Side-chain substitutions in a nanobody against a ubiquitin-like domain-containing protein

Target, a ubiquitin-like domain-containing protein: MILVDIYVPSFDKEYDFHLDEKTPISILLEEITEMISQKEQCDMKGNLSELMLCSYESREILTNTKTLKECNVITGSRLLLL

Starting nanobody binder, numbered sequentially along the chain: QVQLQESGGGLVQAGGSLRLSCAASGRTSSIFLMGWFRQAPGTEREFVAAILLSTDSTYYADSVKGRFTISIDKAKNTVYLQMNSLKPEDTAVYYCAAFVAPSSSRPKLYWGQGTQVTVSS

Folding the sequences together gives this model.
């Protein structure tokens, strides 16, 4: 488990997540959007395939079939959800 | 430290085209991603398109794929959104965004002032 900050420009909000760094990003995106949807009382799940996770540290869009560990994301990393 | 100036919005008939521009000024060397978001009244800001400055890779929301094209003139620090085959549901305020990742501080997001796009049926 790693602790990361995720900024969501659509809501102009940052969220802290404890995520399993060994789980594929595609699966993590489902968990992330479900938790944010519940918190904001809106539905973000409509088009999960459109969602992209970007690392501020690597300045890359992360490949959804990889894990956070494979992308060198660690505790304290800052991510962007588009 | 970064200022974004948008232009090119307006009123257009369905099926028409518009080209938006966003000129970045100030401390632009740390910008790694630029893009466009839009907001219709009573909704959240919606991702439209982005371009990654390191690779020129482009990314689009499904609702605009095939109709919109993002591009950049790096010499002018200006990003463009060519909008073709416009529909009434594209009506929104369009915001330019610049994402900055300084080496020693929290990443920052800068917004433009917005430019209105209105598509009449």
């Amino acid at each position: 488990m790693i602790l990361v900050d995720i900024y969501v420009p659509s809501f102009d909000k940052e969220y802290d997540f404890h995520l399993d760094e060994k789980t594929p990003i595609s699966i993590l995106l489902e968990e992330i959007t479900e938790m944010i949807s519940q918190k904001e009382q809106c539905d973000m799940k409509g088009n999960l395939s459109e969602l992209m996770l970007c690392s501020y540290e690597s300045r890359e869009i992360l490949t959804n079939t990889k894990t956070l560990k494979e992308c060198n994301v660690i505790t304290g990393s800052r991510l962007l959800l588009l | 430290q970064v200022q974004l100036q948008e232009s090119g919005g307006g009123l257009v008939q369905a099926g028409g085209s518009l080209r938006l521009s966003c000129a970045a000024s100030g401390r632009t060397s740390s910008i790694f991603l630029m893009g466009w978001f839009r907001q219709a009244p009573g909704t959240e800001r919606e991702f439209v398109a982005a371009i990654l400055l390191s690779t020129d890779s482009t990314y689009y929301a499904d609702s605009v794929k095939g109709r919109f094209t993002i591009s950049i003139d790096k010499a002018k620090n200006t990003v463009y959104l060519q909008m073709n085959s416009l529909k009434p549901e594209d009506t929104a305020v369009y915001y330019c965004a610049a994402f900055v990742a300084p080496s020693s501080s929290r990443p920052k997001l800068y917004w433009g002032q917005g430019t209105q796009v209105t598509v009449s049926s």

All structures and binding outcomes here were computed, and none has been measured.

The first mutant changed F to Y at position 32 in the binder's CDR1, where F32 packed against target C54, Y56 and R59. Predicted affinity decreased relative to the starting design, which was kept. Y32 touched the same residues, so its hydroxyl may have been partly buried without a partner.

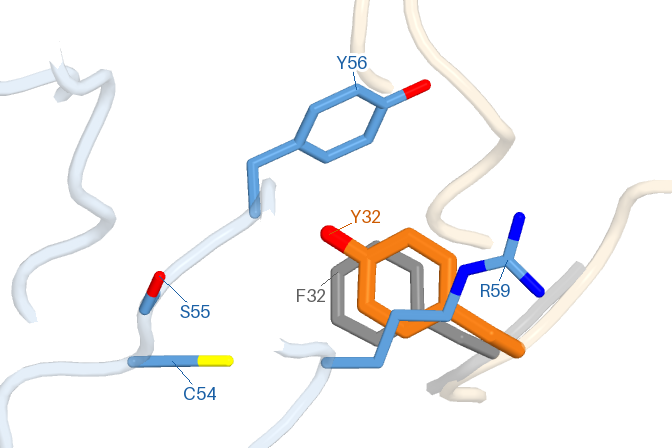
F to Y at position 32 near target C54, Y56 and R59, with the old side chain gray, the new one orange and the target's residues blue. Each close-up shows one of several predicted models, with close polar atoms joined by dashes; the text follows the consensus of the predictions, so the two can differ.

Next came F to W at position 32, replacing the same ring against target C54, Y56 and R59. This seemed to help predicted binding, and the mutant became the running best. W32 kept those contacts and added target S55 and L80, suggesting that the broader indole covered the patch more fully.

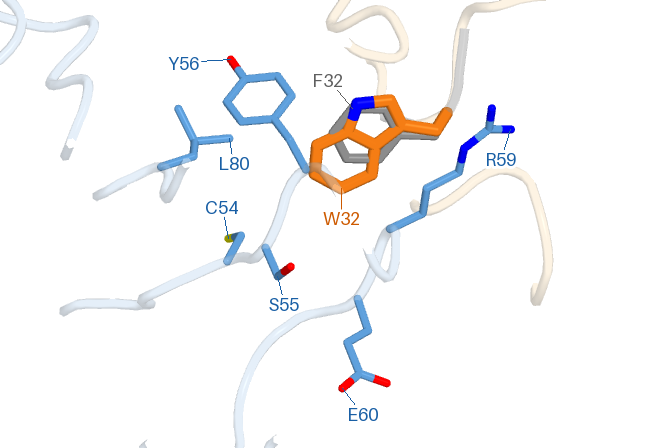
F to W at position 32, with target C54, S55, Y56, R59 and L80.

In CDR2, L to Q at position 52 replaced a leucine that only grazed target R59. The model estimated that binding diminished, so leucine stayed. Q52 formed a hydrogen bond to the backbone of R59, which perhaps did not repay the cost of stripping water from the amide.

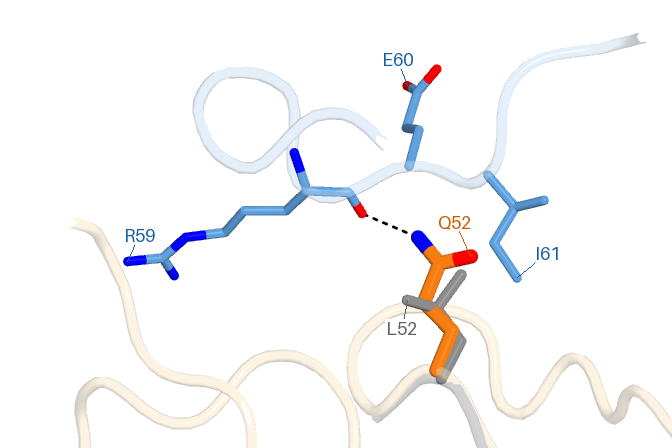
L to Q at position 52, with target R59, E60 and I61.

In CDR3, S to Y at position 104 altered a residue with no lasting target contact. The prediction was a neutral change, and it was not kept. Y104 found no steady partner either, so the extra ring probably faced solvent.

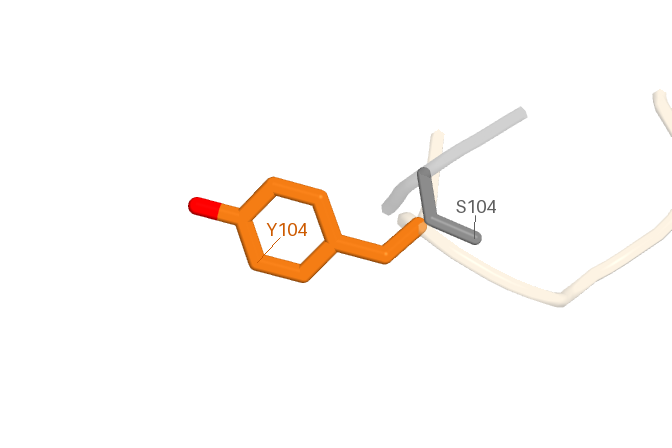
S to Y at position 104, with no target residue close enough to draw.

Also in CDR3, L to T at position 109 replaced a leucine resting on target Y7 and P9. Predicted affinity increased, making this the running best. T109 kept only the Y7 contact, but binder A101 gained packing on target Y56 and a backbone hydrogen bond to R59, while binder P102 and K108 left Y56. The smaller, polar residue may have let the loop settle differently.

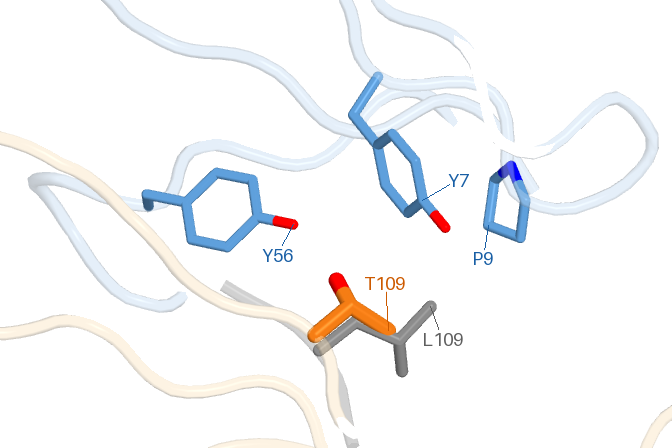
L to T at position 109, with target Y7, P9 and Y56.

P to I at position 107 replaced a CDR3 proline lying against target Y56 and R78. It seemed neutral for predicted binding and was set aside. I107 made no steady contact, and binder A101 lost its Y56 packing and its bond to R59. The contacts do not explain why these losses were tolerated.

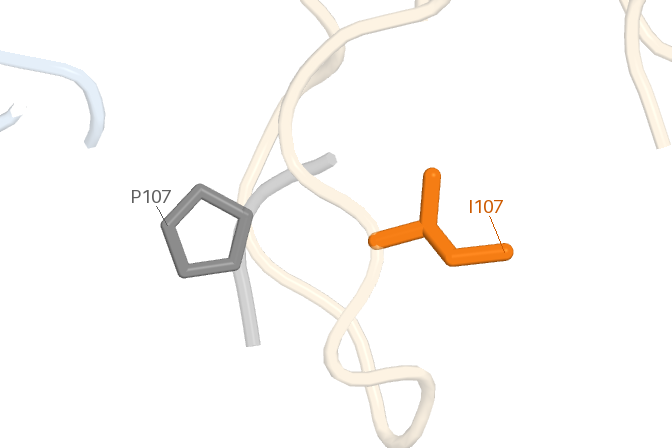
P to I at position 107, with the old binder laid onto the new pose and no target residue close enough to draw.

Back in CDR1, L to I at position 33 changed a residue that lightly brushed target L80 and L82. The model estimated no real change in binding, and leucine was retained. I33 made the same slight contacts, and binder F99 gained packing on L82. An isomer of equal size apparently served about as well.

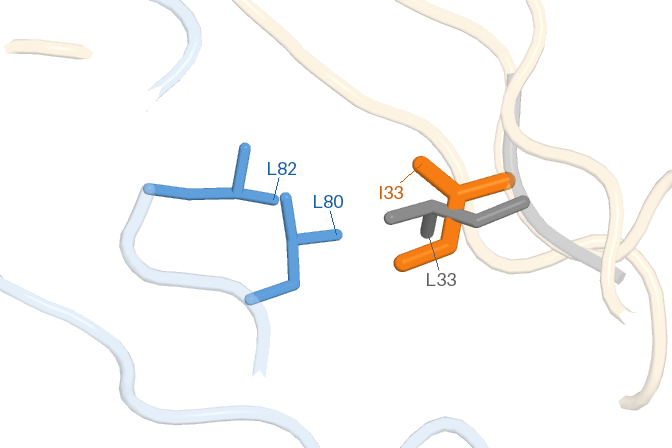
L to I at position 33, with target L80 and L82.

A to S at position 101 altered a CDR3 alanine that packed on target Y56 and R59 and bonded to R59 through its backbone. The prediction was an improvement, and this mutant became the running best. S101 hydrogen-bonded to R59 through its side chain. Binder F99 gained target Y56, and binder P102 took over from P107 against Y56 and R78. A small hydroxyl plausibly suited the arginine, though the loop's rearrangement may also have contributed.

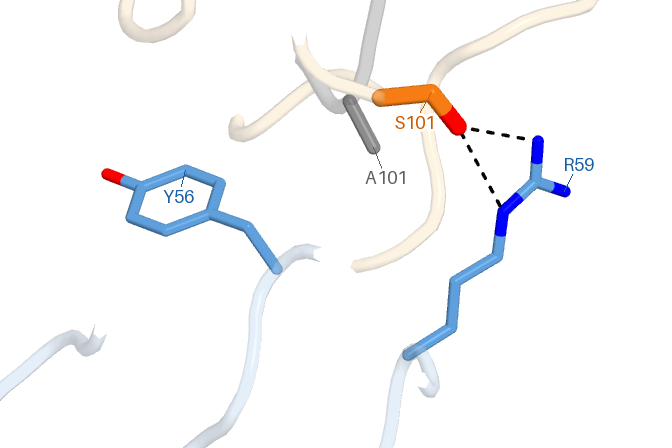
A to S at position 101, with target Y56 and R59.

In CDR2, Y to A at position 59 removed a binder ring that lay on target M52 and I61. Predicted affinity fell relative to the running best, so tyrosine stayed. A59 reached only M52, and CDR3 contacts shifted, bringing binder R106 near the like-charged target R78. Lost hydrophobic cover over I61 was a likely cause.

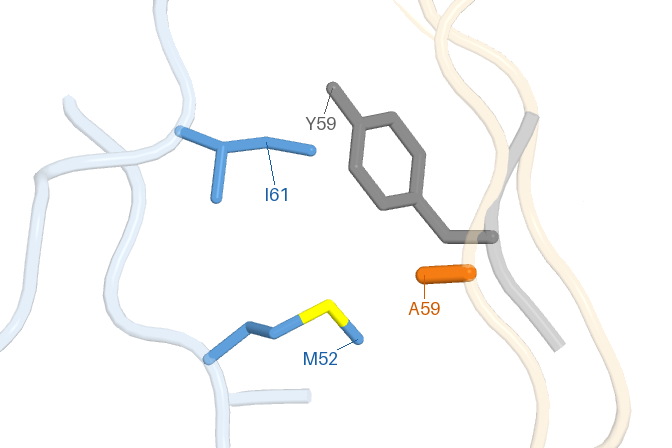
Y to A at position 59, with target M52 and I61.

W to Y at position 32 replaced the indole spanning target C54, S55, Y56, R59 and L80. This appeared to hurt predicted binding badly and was dropped. Y32 held only Y56 and R59, while binder F99 and P102 both left Y56. As in the first mutant, tyrosine seemed a poor fit for this patch.

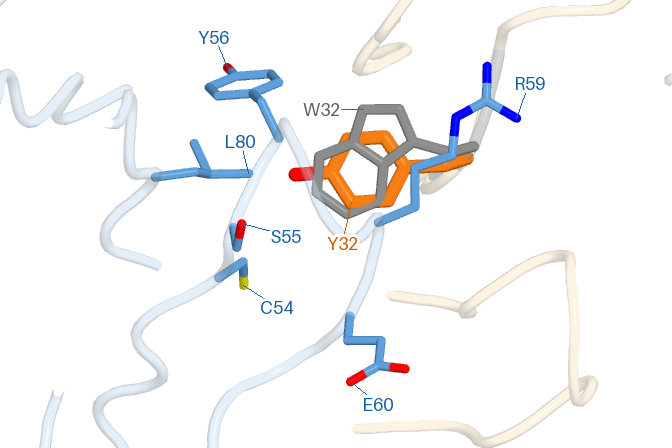
W to Y at position 32, with target C54, S55, Y56, R59 and L80.

S to G at position 101 removed the hydroxyl that bonded to target R59. The model estimated weaker binding, and serine stayed. G101 scarcely met Y56 and R59, and binder K108 lost a salt bridge to target E14. Glycine offers no side chain and may also have loosened the loop.

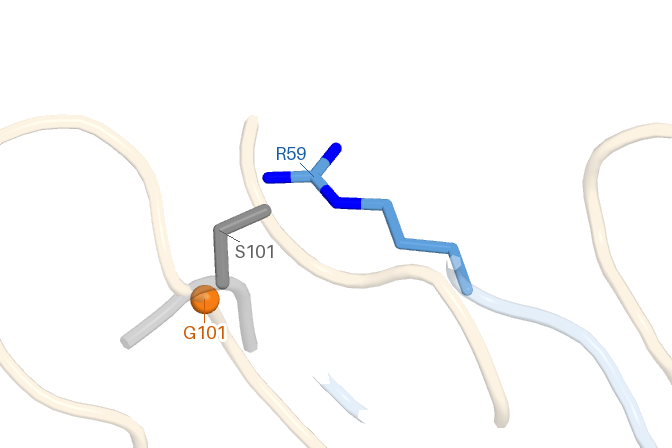
S to G at position 101, with target R59.

S to W at position 101 replaced that same partner of target R59 with a large ring. The prediction was a setback, and it was not kept. W101 packed on target Y56, E57 and R78 and bonded to R59 through its backbone. However, binder W32 lost S55, and F99 and P102 lost Y56, suggesting that the bulk displaced its neighbours.

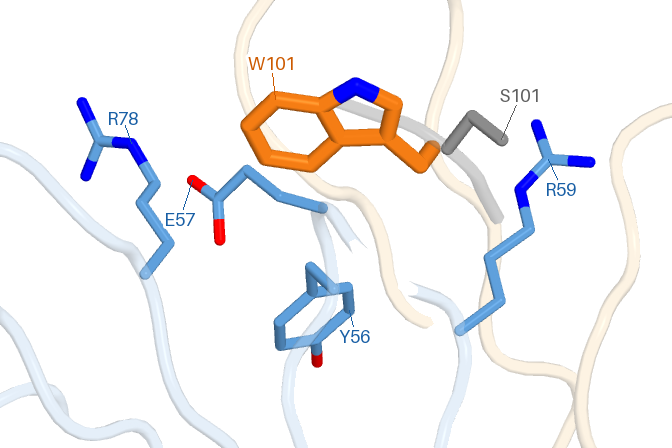
S to W at position 101, with target Y56, E57, R59 and R78.

T to I at position 109 changed a threonine that, in the running best, packed on target Y7 and hydrogen-bonded to Y56. Predicted affinity decreased sharply, so threonine stayed. I109 still touched Y7 but had no hydroxyl for Y56, and binder W111 lost its hydrogen bond to Y7. Since leucine had also fared worse than threonine, this site probably favored a small polar group.

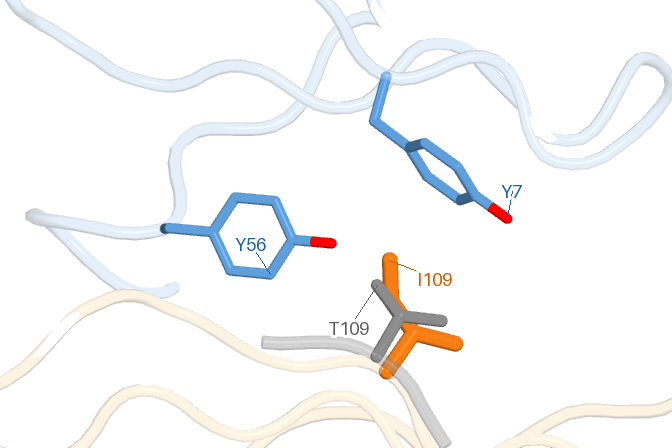
T to I at position 109, with target Y7 and Y56.

L to F at position 33 enlarged the residue skimming target L80 and L82. It seemed to hurt predicted binding and was discarded. F33 packed on target I61 and L82, but binder F47 lost L82 and F99 lost Y56. The ring may have crowded out existing packing.

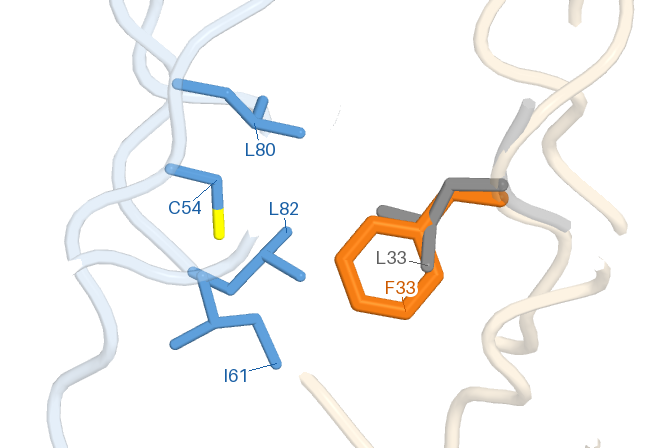
L to F at position 33, with target C54, I61, L80 and L82.

L to V at position 33 shortened the same residue beside target L80 and L82. The model estimated much weaker binding, so leucine stayed. V33 only brushed L82, and binder F99 moved from Y56 to L82. Such light contacts hardly explain so large an effect, but the series suggested that this position needed roughly leucine's volume.

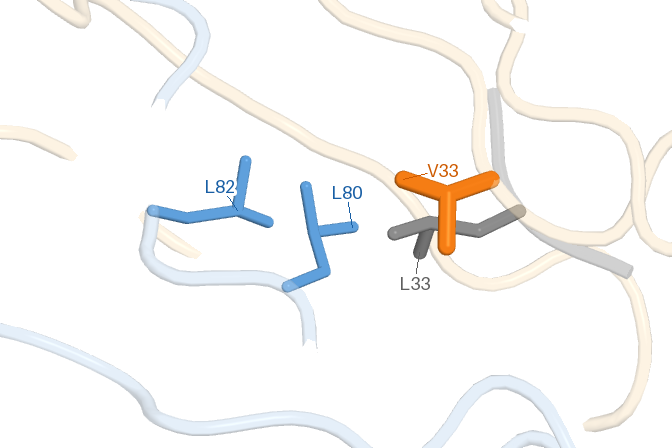
L to V at position 33, with target L80 and L82.

L to D at position 52 placed a charge where leucine had grazed target R59. The prediction was a large setback, and the mutant was dropped. D52 formed no salt bridge and still only grazed the arginine, while binder W32 lost target S55 and L80. Given the glutamine result, leucine may have served as a nonpolar support for nearby binder residues.

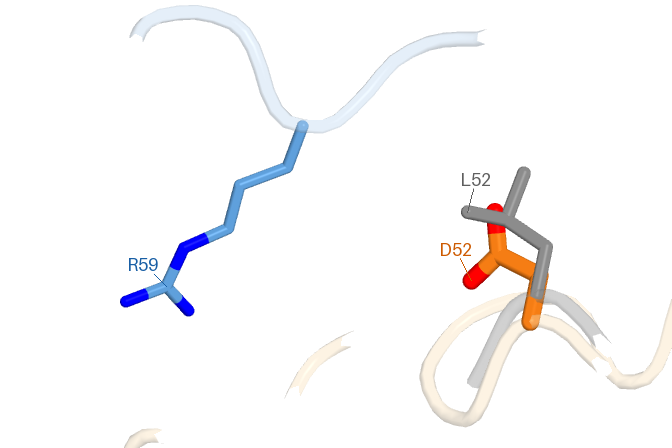
L to D at position 52, with target R59.

W to Q at position 32 removed the ring covering target C54, S55, Y56, R59 and L80. Predicted affinity fell far below that of the running best, which was retained. Q32 hydrogen-bonded to the backbone of S55 and Y56 and packed on Y56 and R59, but lost C54 and L80. Polar bonds apparently could not replace broad aromatic packing.

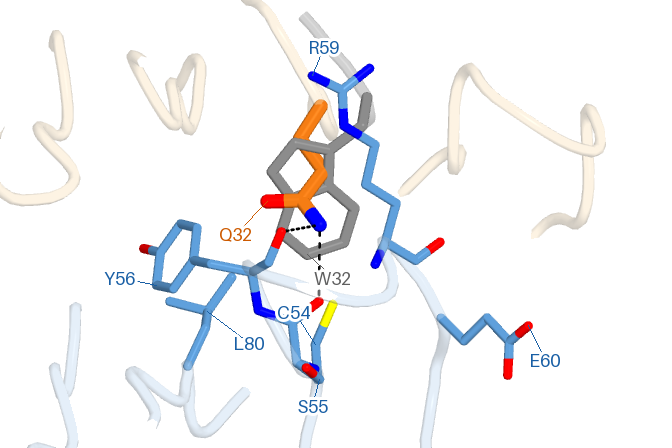
W to Q at position 32, with target C54, S55, Y56, R59 and L80.

In CDR3, V to S at position 100 changed a valine in slight contact with target Y56. It appeared neutral for predicted binding and was not adopted. S100 remained marginal. Binder S101 traded its side-chain bond to R59 for other contacts with Y56 and R59, and binder F99 and P102 left Y56. These particular contacts therefore seemed replaceable, which cautions against blaming their loss alone in other mutants.

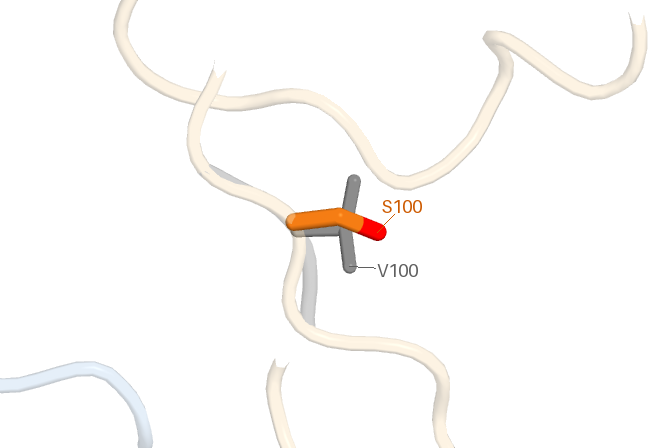
V to S at position 100, with no target residue close enough to draw.

The best design overall carried F to W at position 32, L to T at position 109 and A to S at position 101. It was predicted to bind far better than the start, with a confidently modelled interface.

Final sequence: QVQLQESGGGLVQAGGSLRLSCAASGRTSSIWLMGWFRQAPGTEREFVAAILLSTDSTYYADSVKGRFTISIDKAKNTVYLQMNSLKPEDTAVYYCAAFVSPSSSRPKTYWGQGTQVTVSS

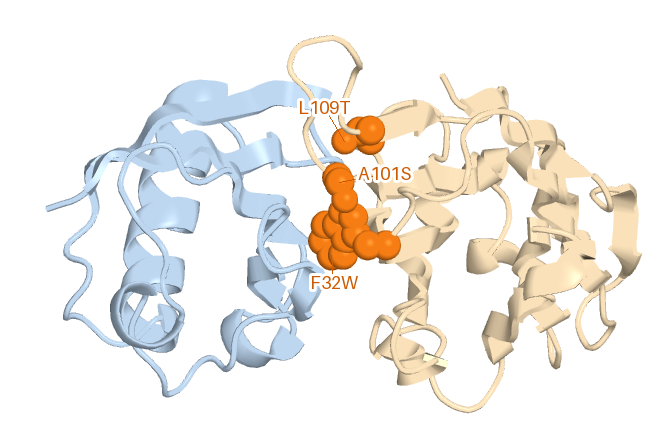
The final complex, with the target pale blue, the binder pale orange and the side chains that differ from the start as orange spheres.

For this target, the predictions favor a broad aromatic, best tryptophan, at binder position 32 over target C54, S55, Y56, R59 and L80, and a ring at binder position 59 over target M52 and I61. In CDR3 they favor small hydroxyl residues, serine at 101 beside target R59 and threonine at 109 beside target Y7 and Y56. Binder positions 33 and 52 appear to need leucine-sized nonpolar residues despite their slight contacts, while 100, 104 and 107 each tolerated the one substitution tried. Binder F37, F47, F99 and W111 added packing across target Y7, P9, M52, Y56, L80 and L82, but were never varied.

The predictions argue against tyrosine or glutamine at binder position 32, a larger or smaller residue at 33, polar residues at 52, truncation at 59, glycine or bulk at 101, and larger aliphatics at 109. They also caution that a new hydrogen bond or contact need not help, especially when existing packing is lost with it.